# Redesigning a minibinder for a Nitrospirota pyrophosphokinase

The target is 2-amino-4-hydroxy-6-hydroxymethyldihydropteridine pyrophosphokinase from Nitrospirota.

Target sequence: MTLIALSIGSNLGKREENINKAIKMLSERGVIVQEVSSFYETEPWGYKDQPAFINIAVKAKTSLSPQKLLDVVKSIELKLGREKNFKWGPRLIDIDIIFYNDLIIDNDEIKIPHPLMQEREFVLKPLVEIMPHMVHPLFQRNIETLLNEFKGGIEIGKNNKHQD

Starting binder: HKRVLSEEEGREVWQRLMEMLYKELDEGDLSPEDMAQRLFDKILENVPEEDQEEMMEQFLKYLRMYAEQTKHPERVEAIAREFEKLLERFKQ

This is the structural model for those sequences.
Amino acid sequence: MTLIALSIGSNLGKREENINKAIKMLSERGVIVQEVSSFYETEPWGYKDQPAFINIAVKAKTSLSPQKLLDVVKSIELKLGREKNFKWGPRLIDIDIIFYNDLIIDNDEIKIPHPLMQEREFVLKPLVEIMPHMVHPLFQRNIETLLNEFKGGIEIGKNNKHQD
Amino acid sequence: HKRVLSEEEGREVWQRLMEMLYKELDEGDLSPEDMAQRLFDKILENVPEEDQEEMMEQFLKYLRMYAEQTKHPERVEAIAREFEKLLERFKQ
């Protein structure tokens, strides 16, 4: 069994219900869910009528290969929103593979760890709740550190009282 | 020979449609007719002829769904109705 981390988001329809259905479908398809974060809502940026995302993190174990896990994730995204998905528009649910143990995979179909996770508070914040000490295999920093560096982006490396 | 709309190009047009809609709902005073026309024209101007009808149908479906969760349900519903009228004429 391999430890994995997923990020799940929804900004369309009944957002919490969509996420809970996705978790159930994952469990039915070879993903053993161990811990689910709280729901985190992101304030709309720009226009106030813009739909807000709800995001969670999932800590799980699986015997699925990275490719089979991706196939399962994509199948769930399609099935969940089948009648409500939009070809070019938002999906009812978005599921991203964040970690597959300590593997680094970077090919045309699969990028693990997710390549922009360190820039996305909506990924980092739920992950910190359930996996604060998980070490990112590329950056060699745990999730809590990555979130702190994101929040202190202007302040990262700025230390007015220390000399290099 | 017709240009094929890539998935990324389609998503960029769609994102622009949503930005136009959200901005209008927040700040604008356009009639539903005028807003629907602007959304419709954006598709005509940026989407290959072969893909236009499908994107219009998909965006109408989005407007109807969004009417259920927006702070402006009556306004979005009116925009959707005017958009549907434009689509019906387009298909003739």
């Amino acid at each position: 069994m391999t430890l994995i981390a997923l990020s799940i988001g929804s900004n369309l329809g009944k957002r919490e219900e969509n996420i809970n259905k996705a978790i159930k479908m994952l469990s039915e398809r070879g993903v053993i869910v161990q811990e689910v974060s709280s729901f985190y809502e992101t304030e709309p940026w720009g226009y106030k009528d813009q739909p807000a995302f709800i995001n969670i993190a999932v800590k799980a174990k699986t015997s699925l290969s990275p490719q089979k896990l991706l196939d399962v994730v994509k199948s769930i995204e399609l099935k969940l929103g089948r009648e409500k998905n939009f070809k070019w528009g938002p999906r009812l649910i978005d599921i991203d593979i964040i970690f597959y143990n300590d593997l680094i995979i970077d090919n045309d179909e699969i990028k693990i760890p997710h390549p922009l996770m360190q820039e996305r508070e909506f990924v980092l914040k739920p992950l910190v709740e359930i996996m604060p000490h998980m070490v990112h295999p590329l950056f060699q920093r745990n999730i809590e550190t990555l979130l702190n560096e994101f929040k202190g982006g202007i302040e990262i490396g700025k230390n007015n009282k220390h000399q290099d | 020979h017709k240009r094929v709309l890539s998935e990324e190009e389609g998503r960029e047009v769609w994102q622009r449609l949503m930005e136009m809609l959200y901005k209008e709902l927040d700040e604008g005073d356009l009639s539903p007719e005028d807003m629907a026309q602007r959304l419709f024209d954006k598709i005509l101007e940026n989407v290959p002829e072969e893909d236009q009808e499908e994107m219009m149908e998909q965006f109408l479906k989005y407007l109807r769904m969004y009417a259920e969760q927006t702070k402006h349900p009556e306004r979005v519903e009116a925009i959707a109705r005017e958009f549907e009228k434009l689509l019906e004429r387009f298909k003739q």

All structures and effects here are computed predictions, and none has been confirmed by experiment.

## Y22L

Y22L leaves predicted binding about level with the starting design, our initial template. In helix 1, the binder's tyrosine lies against target residues Y47, Q50 and P51, while the smaller leucine reaches only Y47. The ring's extra reach appears dispensable, but without a gain the template stays as it is.

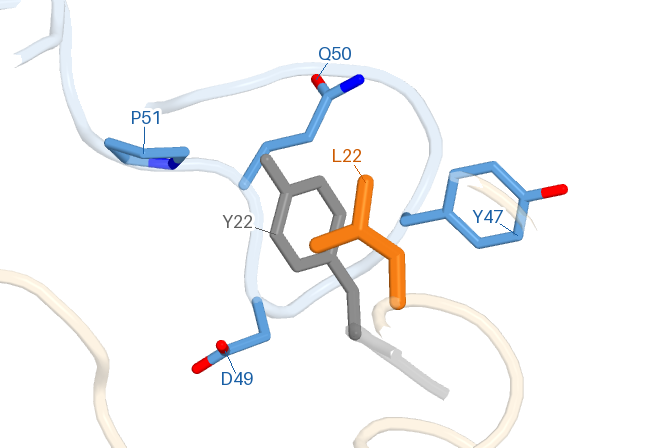
Y22L beside target Y47, D49, Q50 and P51, with the old side chain gray, the new one orange and target residues blue. Dashes in these pictures mark polar contacts in a single prediction; some don't hold up in repeat predictions, and the text doesn't count them.

## Y66W

The predicted effect of Y66W, in helix 3, is neutral. Tyrosine hydrogen-bonds to the backbone and side chain of target D49. Tryptophan gives up those bonds and spreads across target D49, Q50 and P51, so broader packing may offset the loss.

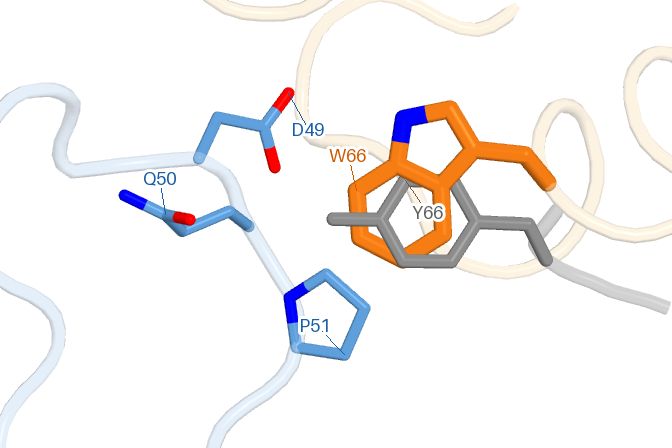
Y66W next to target D49, Q50 and P51.

## K23L+M65L

With K23L+M65L, predicted affinity hardly moves. Binder L23 rests on target Y47 as lysine did, suggesting that this contact needs no charge. Binder L65 keeps methionine's contacts with target L12 and F86 while trading K84 for G13.

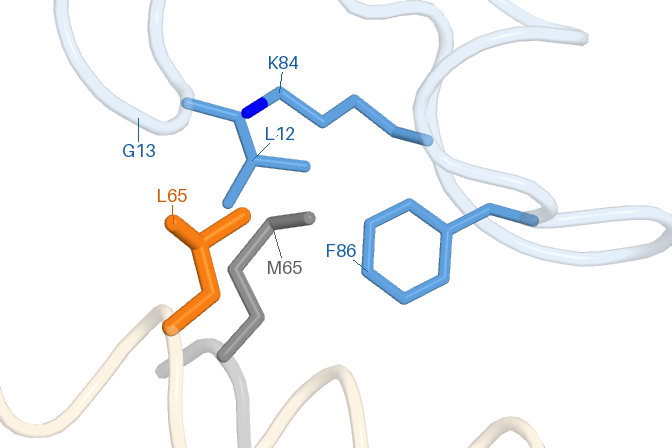
M65L among target L12, G13, K84 and F86.

## E19D

E19D makes no real difference to predicted binding. Both acidic side chains merely graze target Y47 from helix 1, so shortening this one has little to disturb.

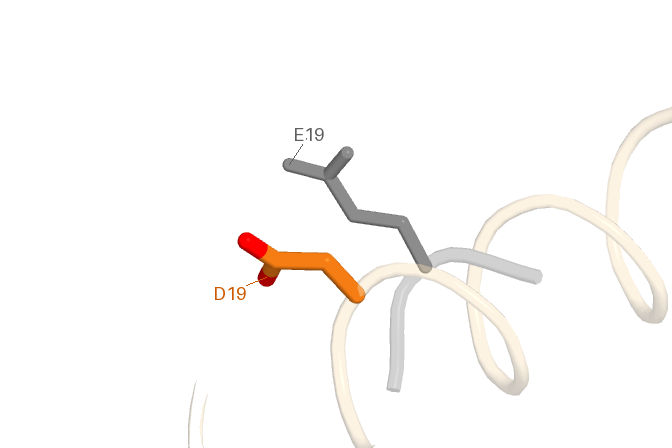
E19D, with no target residue near enough to draw.

## M18P+E19I

Predicted affinity falls with M18P+E19I. In the template, binder M18 sits against target P90 and E19 is peripheral; the variant cannot be placed reliably. Proline lacks the backbone NH that a helix relies on and may distort helix 1, though the two substitutions are not tested separately.

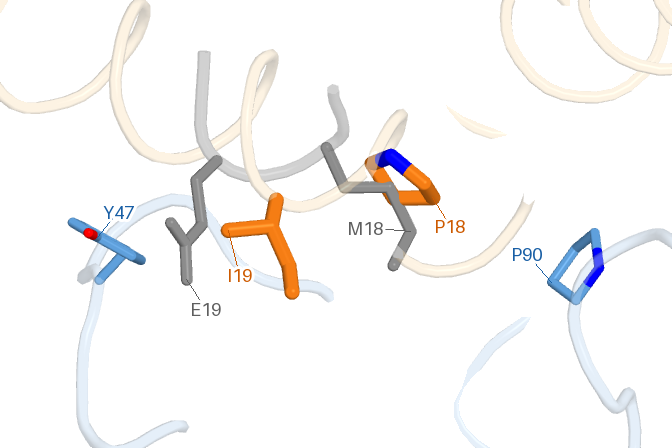
M18P and E19I near target P90 and Y47.

## Q69V

Predicted binding is essentially unchanged by Q69V. This helix 3 glutamine hydrogen-bonds to the backbone of target G13, whereas valine leans on target R15. Binder K71 also gains a bond to the backbone of target K48, which may help balance the exchange.

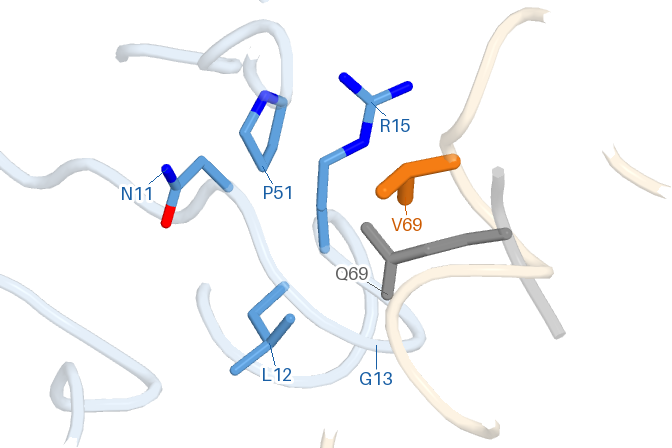
Q69V with target N11, L12, G13, R15 and P51.

## W14F

W14F has a positive predicted effect and becomes the template. From helix 1, either ring nestles against target loop residues F86, W88, G89 and P90, and binder D51 now meets target W88 too. The smaller ring may fit the loop more comfortably, although its own contacts do not explain the gain.

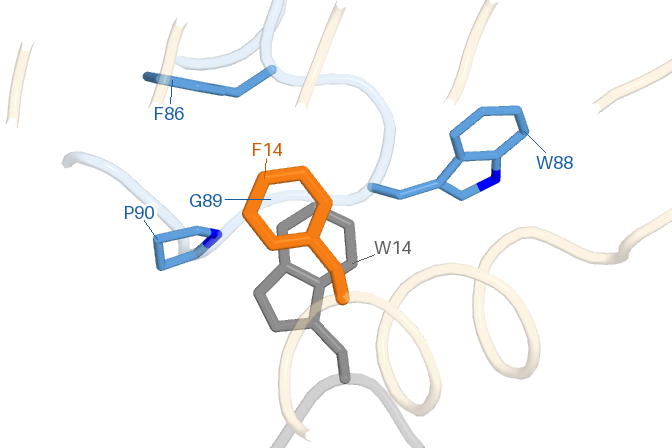
W14F against target F86, W88, G89 and P90.

## Q52A

Against the new template, Q52A is neutral for predicted affinity. Neither glutamine nor alanine at this helix 3 position keeps steady contact with the target. Binder D51 slips away from target W88 at no apparent cost.

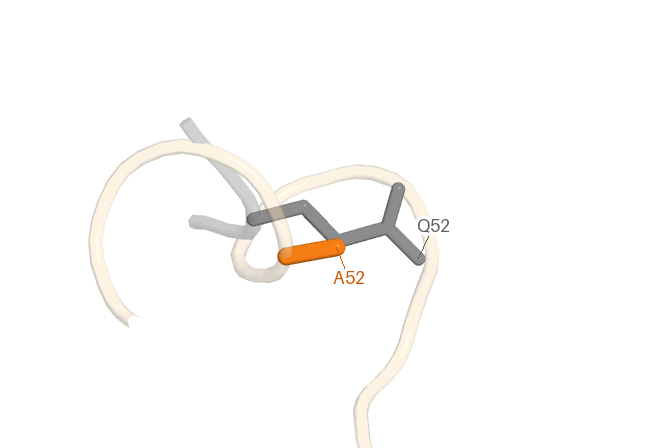
Q52A, with no target residue within drawing range.

## G10K+E19R

Predicted affinity holds steady with G10K+E19R. In helix 1, lysine reaches target W88, which glycine only brushed, while R19 stays marginal. Binder E7 gains a hydrogen bond to that tryptophan as binder L5 loses contact with it, so the changes may cancel.

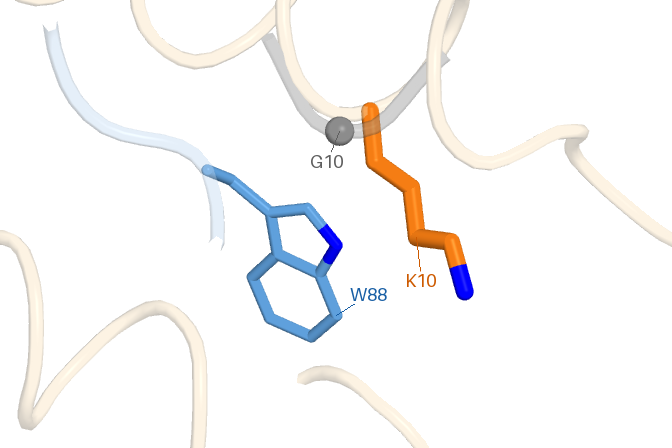
G10K beside target W88.

## F14I+K23R

Predicted binding is weaker for F14I+K23R, and its bound arrangement is uncertain. The template's F14 lies along target F86, W88, G89 and P90, while its K23 meets target Y47. Branched isoleucine may be a poor replacement for a flat ring, but arginine could also contribute.

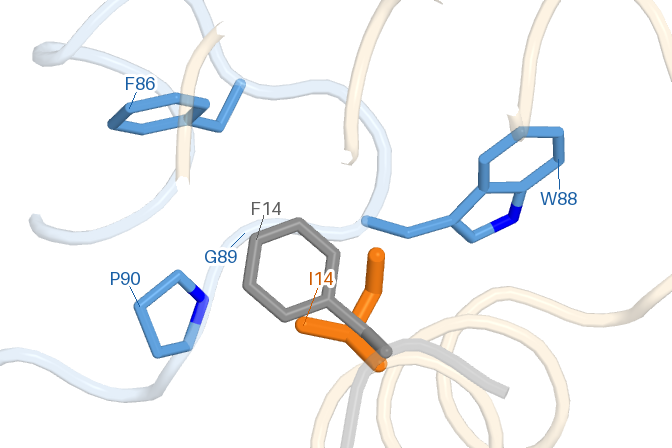
F14I by target F86, W88, G89 and P90.

## F14Y+D26E+E27L+M55V

The predicted effect of F14Y+D26E+E27L+M55V is negative, with no dependable structure to inspect. The variant adds a hydroxyl to binder F14 and lengthens binder D26, which hydrogen-bonds to the target backbone at K48 and D49. It also shortens binder M55, a partner of target W88, and makes peripheral E27 hydrophobic. Any of these could be responsible.

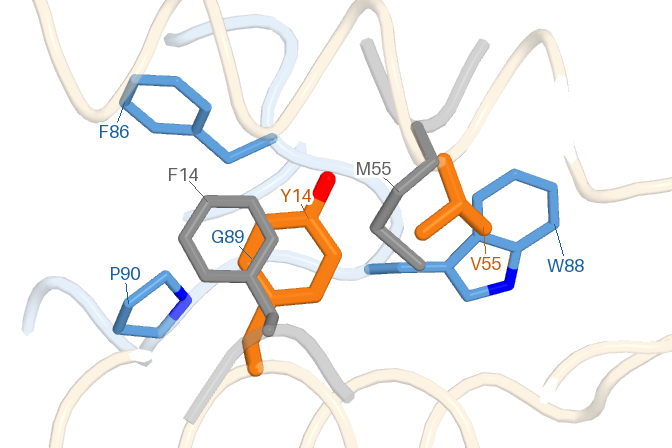
F14Y and M55V around target F86, W88, G89 and P90.

## S6T+D34E

S6T+D34E leaves predicted affinity about where it was. Both substitutions are conservative and lie outside the main interface: binder loop position 6 skims target W88 before and after, and position 34 in helix 2 has no lasting target contact.

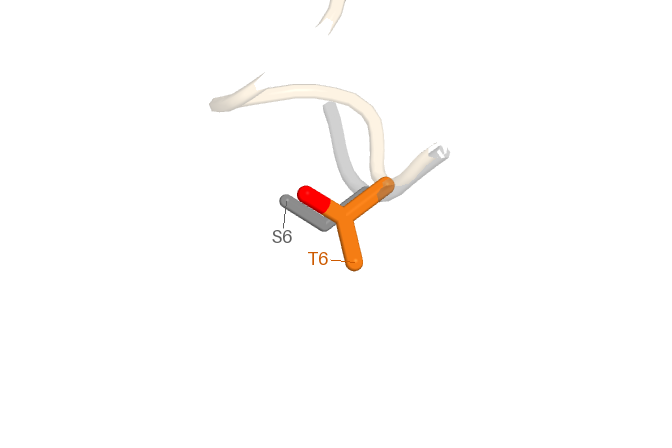
S6T, with no target residue close enough to show.

## G10I+Y62A

With G10I+Y62A, predicted affinity falls and the binder's placement becomes unclear. Alanine removes the helix 3 ring that covers target L12, F86 and P90, plausibly leaving a hydrophobic gap. Isoleucine also adds bulk near target W88, so the cause remains ambiguous.

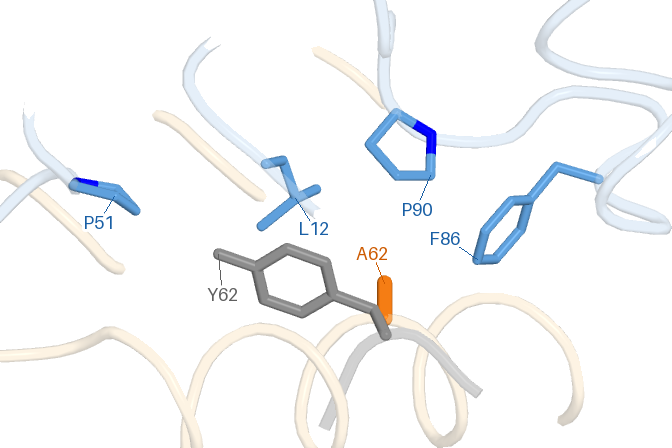
Y62A facing target L12, P51, F86 and P90.

## E27D+E54Q

E27D+E54Q has little predicted effect. Binder position 27 loses only a glancing contact with target Y47. Binder Q54 still lies against target W88 but cannot form glutamate's salt bridge with target K87, suggesting that this charge pair contributes little.

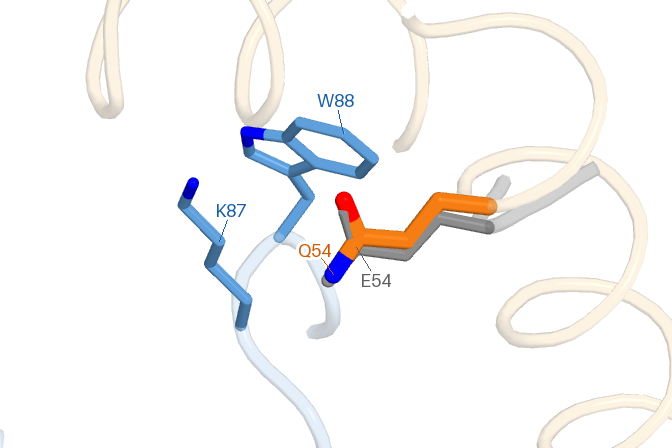
E54Q alongside target K87 and W88.

## L25M+Q58G

Predicted binding is stronger with L25M+Q58G, and both substitutions enter the template. Binder M25 contacts target D49, as leucine did. In helix 3, glycine gives up glutamine's hydrogen bonds to the target backbone at N85 and K87, along with most of its packing. The contacts do not explain the gain; perhaps glycine makes room for the loop, or flexible methionine fits better.

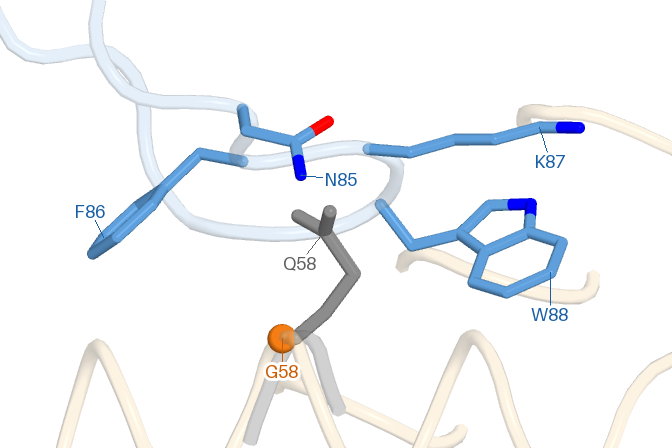
Q58G near target N85, F86, K87 and W88.

## E7D+M65I+A67I+T70S

Predicted affinity rises with E7D+M65I+A67I+T70S, and the whole set is carried forward. Binder I65 retains contact with target L12 and F86, and S70 preserves the hydroxyl bond to target D49. Binder D7 and I67 remain largely outside the interface. Elsewhere, binder Q69 gains contact with target P51, and binder K71 bonds to the backbone of target K48. The end of helix 3 may sit better, but no single substitution can be credited.

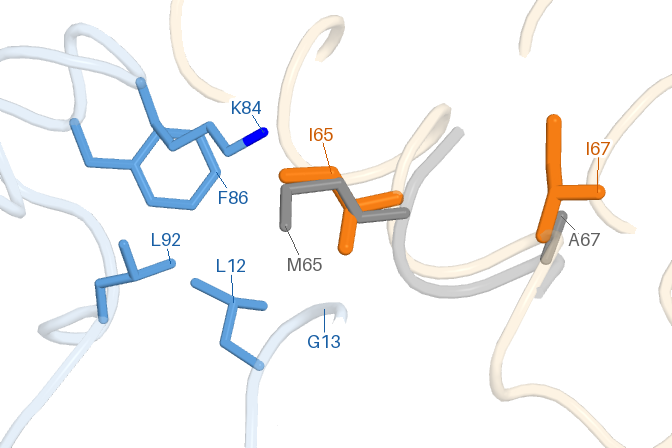
M65I and A67I with target L12, G13, K84, F86 and L92.

## L5V+S31T

The predicted effect of L5V+S31T is positive, making this variant the template. Both sites lie in binder loops: valine keeps leucine's contact with target W88, while position 31 has no steady partner. Binder E57 now touches target N85, and binder G58 forms a backbone-to-backbone hydrogen bond with it, although binder I65 loses target F86. A small shift in seating could account for the gain.

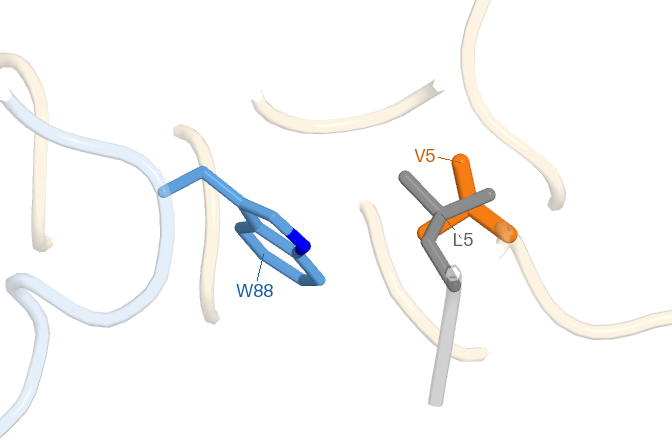
L5V next to target W88.

## Y22T+K23R+E57G+S70G

Predicted binding is far weaker with Y22T+K23R+E57G+S70G, and no trustworthy complex emerges. The binder loses the ring spanning target Y47, Q50 and P51, the side chain touching target N85, and a hydroxyl bonded to target D49. Arginine also replaces the lysine on target Y47. These changes may add up, and a second consecutive glycine could loosen helix 3.

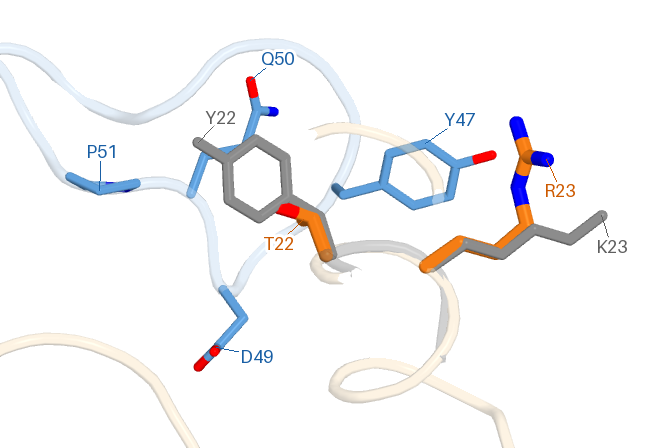
Y22T and K23R laid onto the template's pose, near target Y47, D49, Q50 and P51.

## What this target wants from a binder

The best design combines L5V+E7D+W14F+L25M+S31T+Q58G+M65I+A67I+T70S, and its predicted binding is far stronger than the starting binder's.

Final binder: HKRVVSDEEGREVFQRLMEMLYKEMDEGDLTPEDMAQRLFDKILENVPEEDQEEMMEGFLKYLRIYIEQSKHPERVEAIAREFEKLLERFKQ

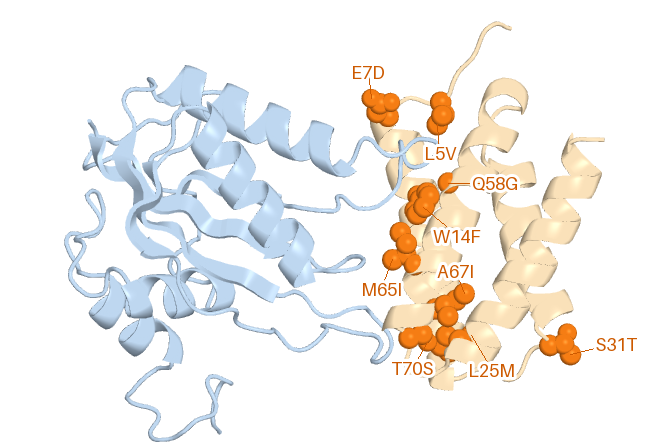
The final complex, with the target pale blue, the binder pale orange and substituted side chains as orange spheres.

The predictions favor a binder that lays helices 1 and 3 against the target's loops. Around target F86 to P90, that means mostly hydrophobic side chains: binder V5, F14 and M55 meet W88, binder M18 meets P90, and binder Y62 links this loop to target L12. Phenylalanine over tryptophan at position 14 is the only gain isolated to one substitution. Glycine at binder position 58 is favored when introduced with M25.

Along target Y47 to P51, the favored design pairs packing with hydrogen bonds. Binder Y22, K23 and M25 supply the packing, while binder D26, Y66, S70 and K71 bond to target K48 or D49. There is some latitude, since leucine at 22 and tryptophan at 66 are tolerated.

Conservative changes at the periphery mostly do little, and the salt bridge to target K87 appears optional. The predictions argue against proline within helix 1, isoleucine or tyrosine at 14, alanine at 62, and stripping several contacts at once, though each warning comes from a variant with multiple substitutions.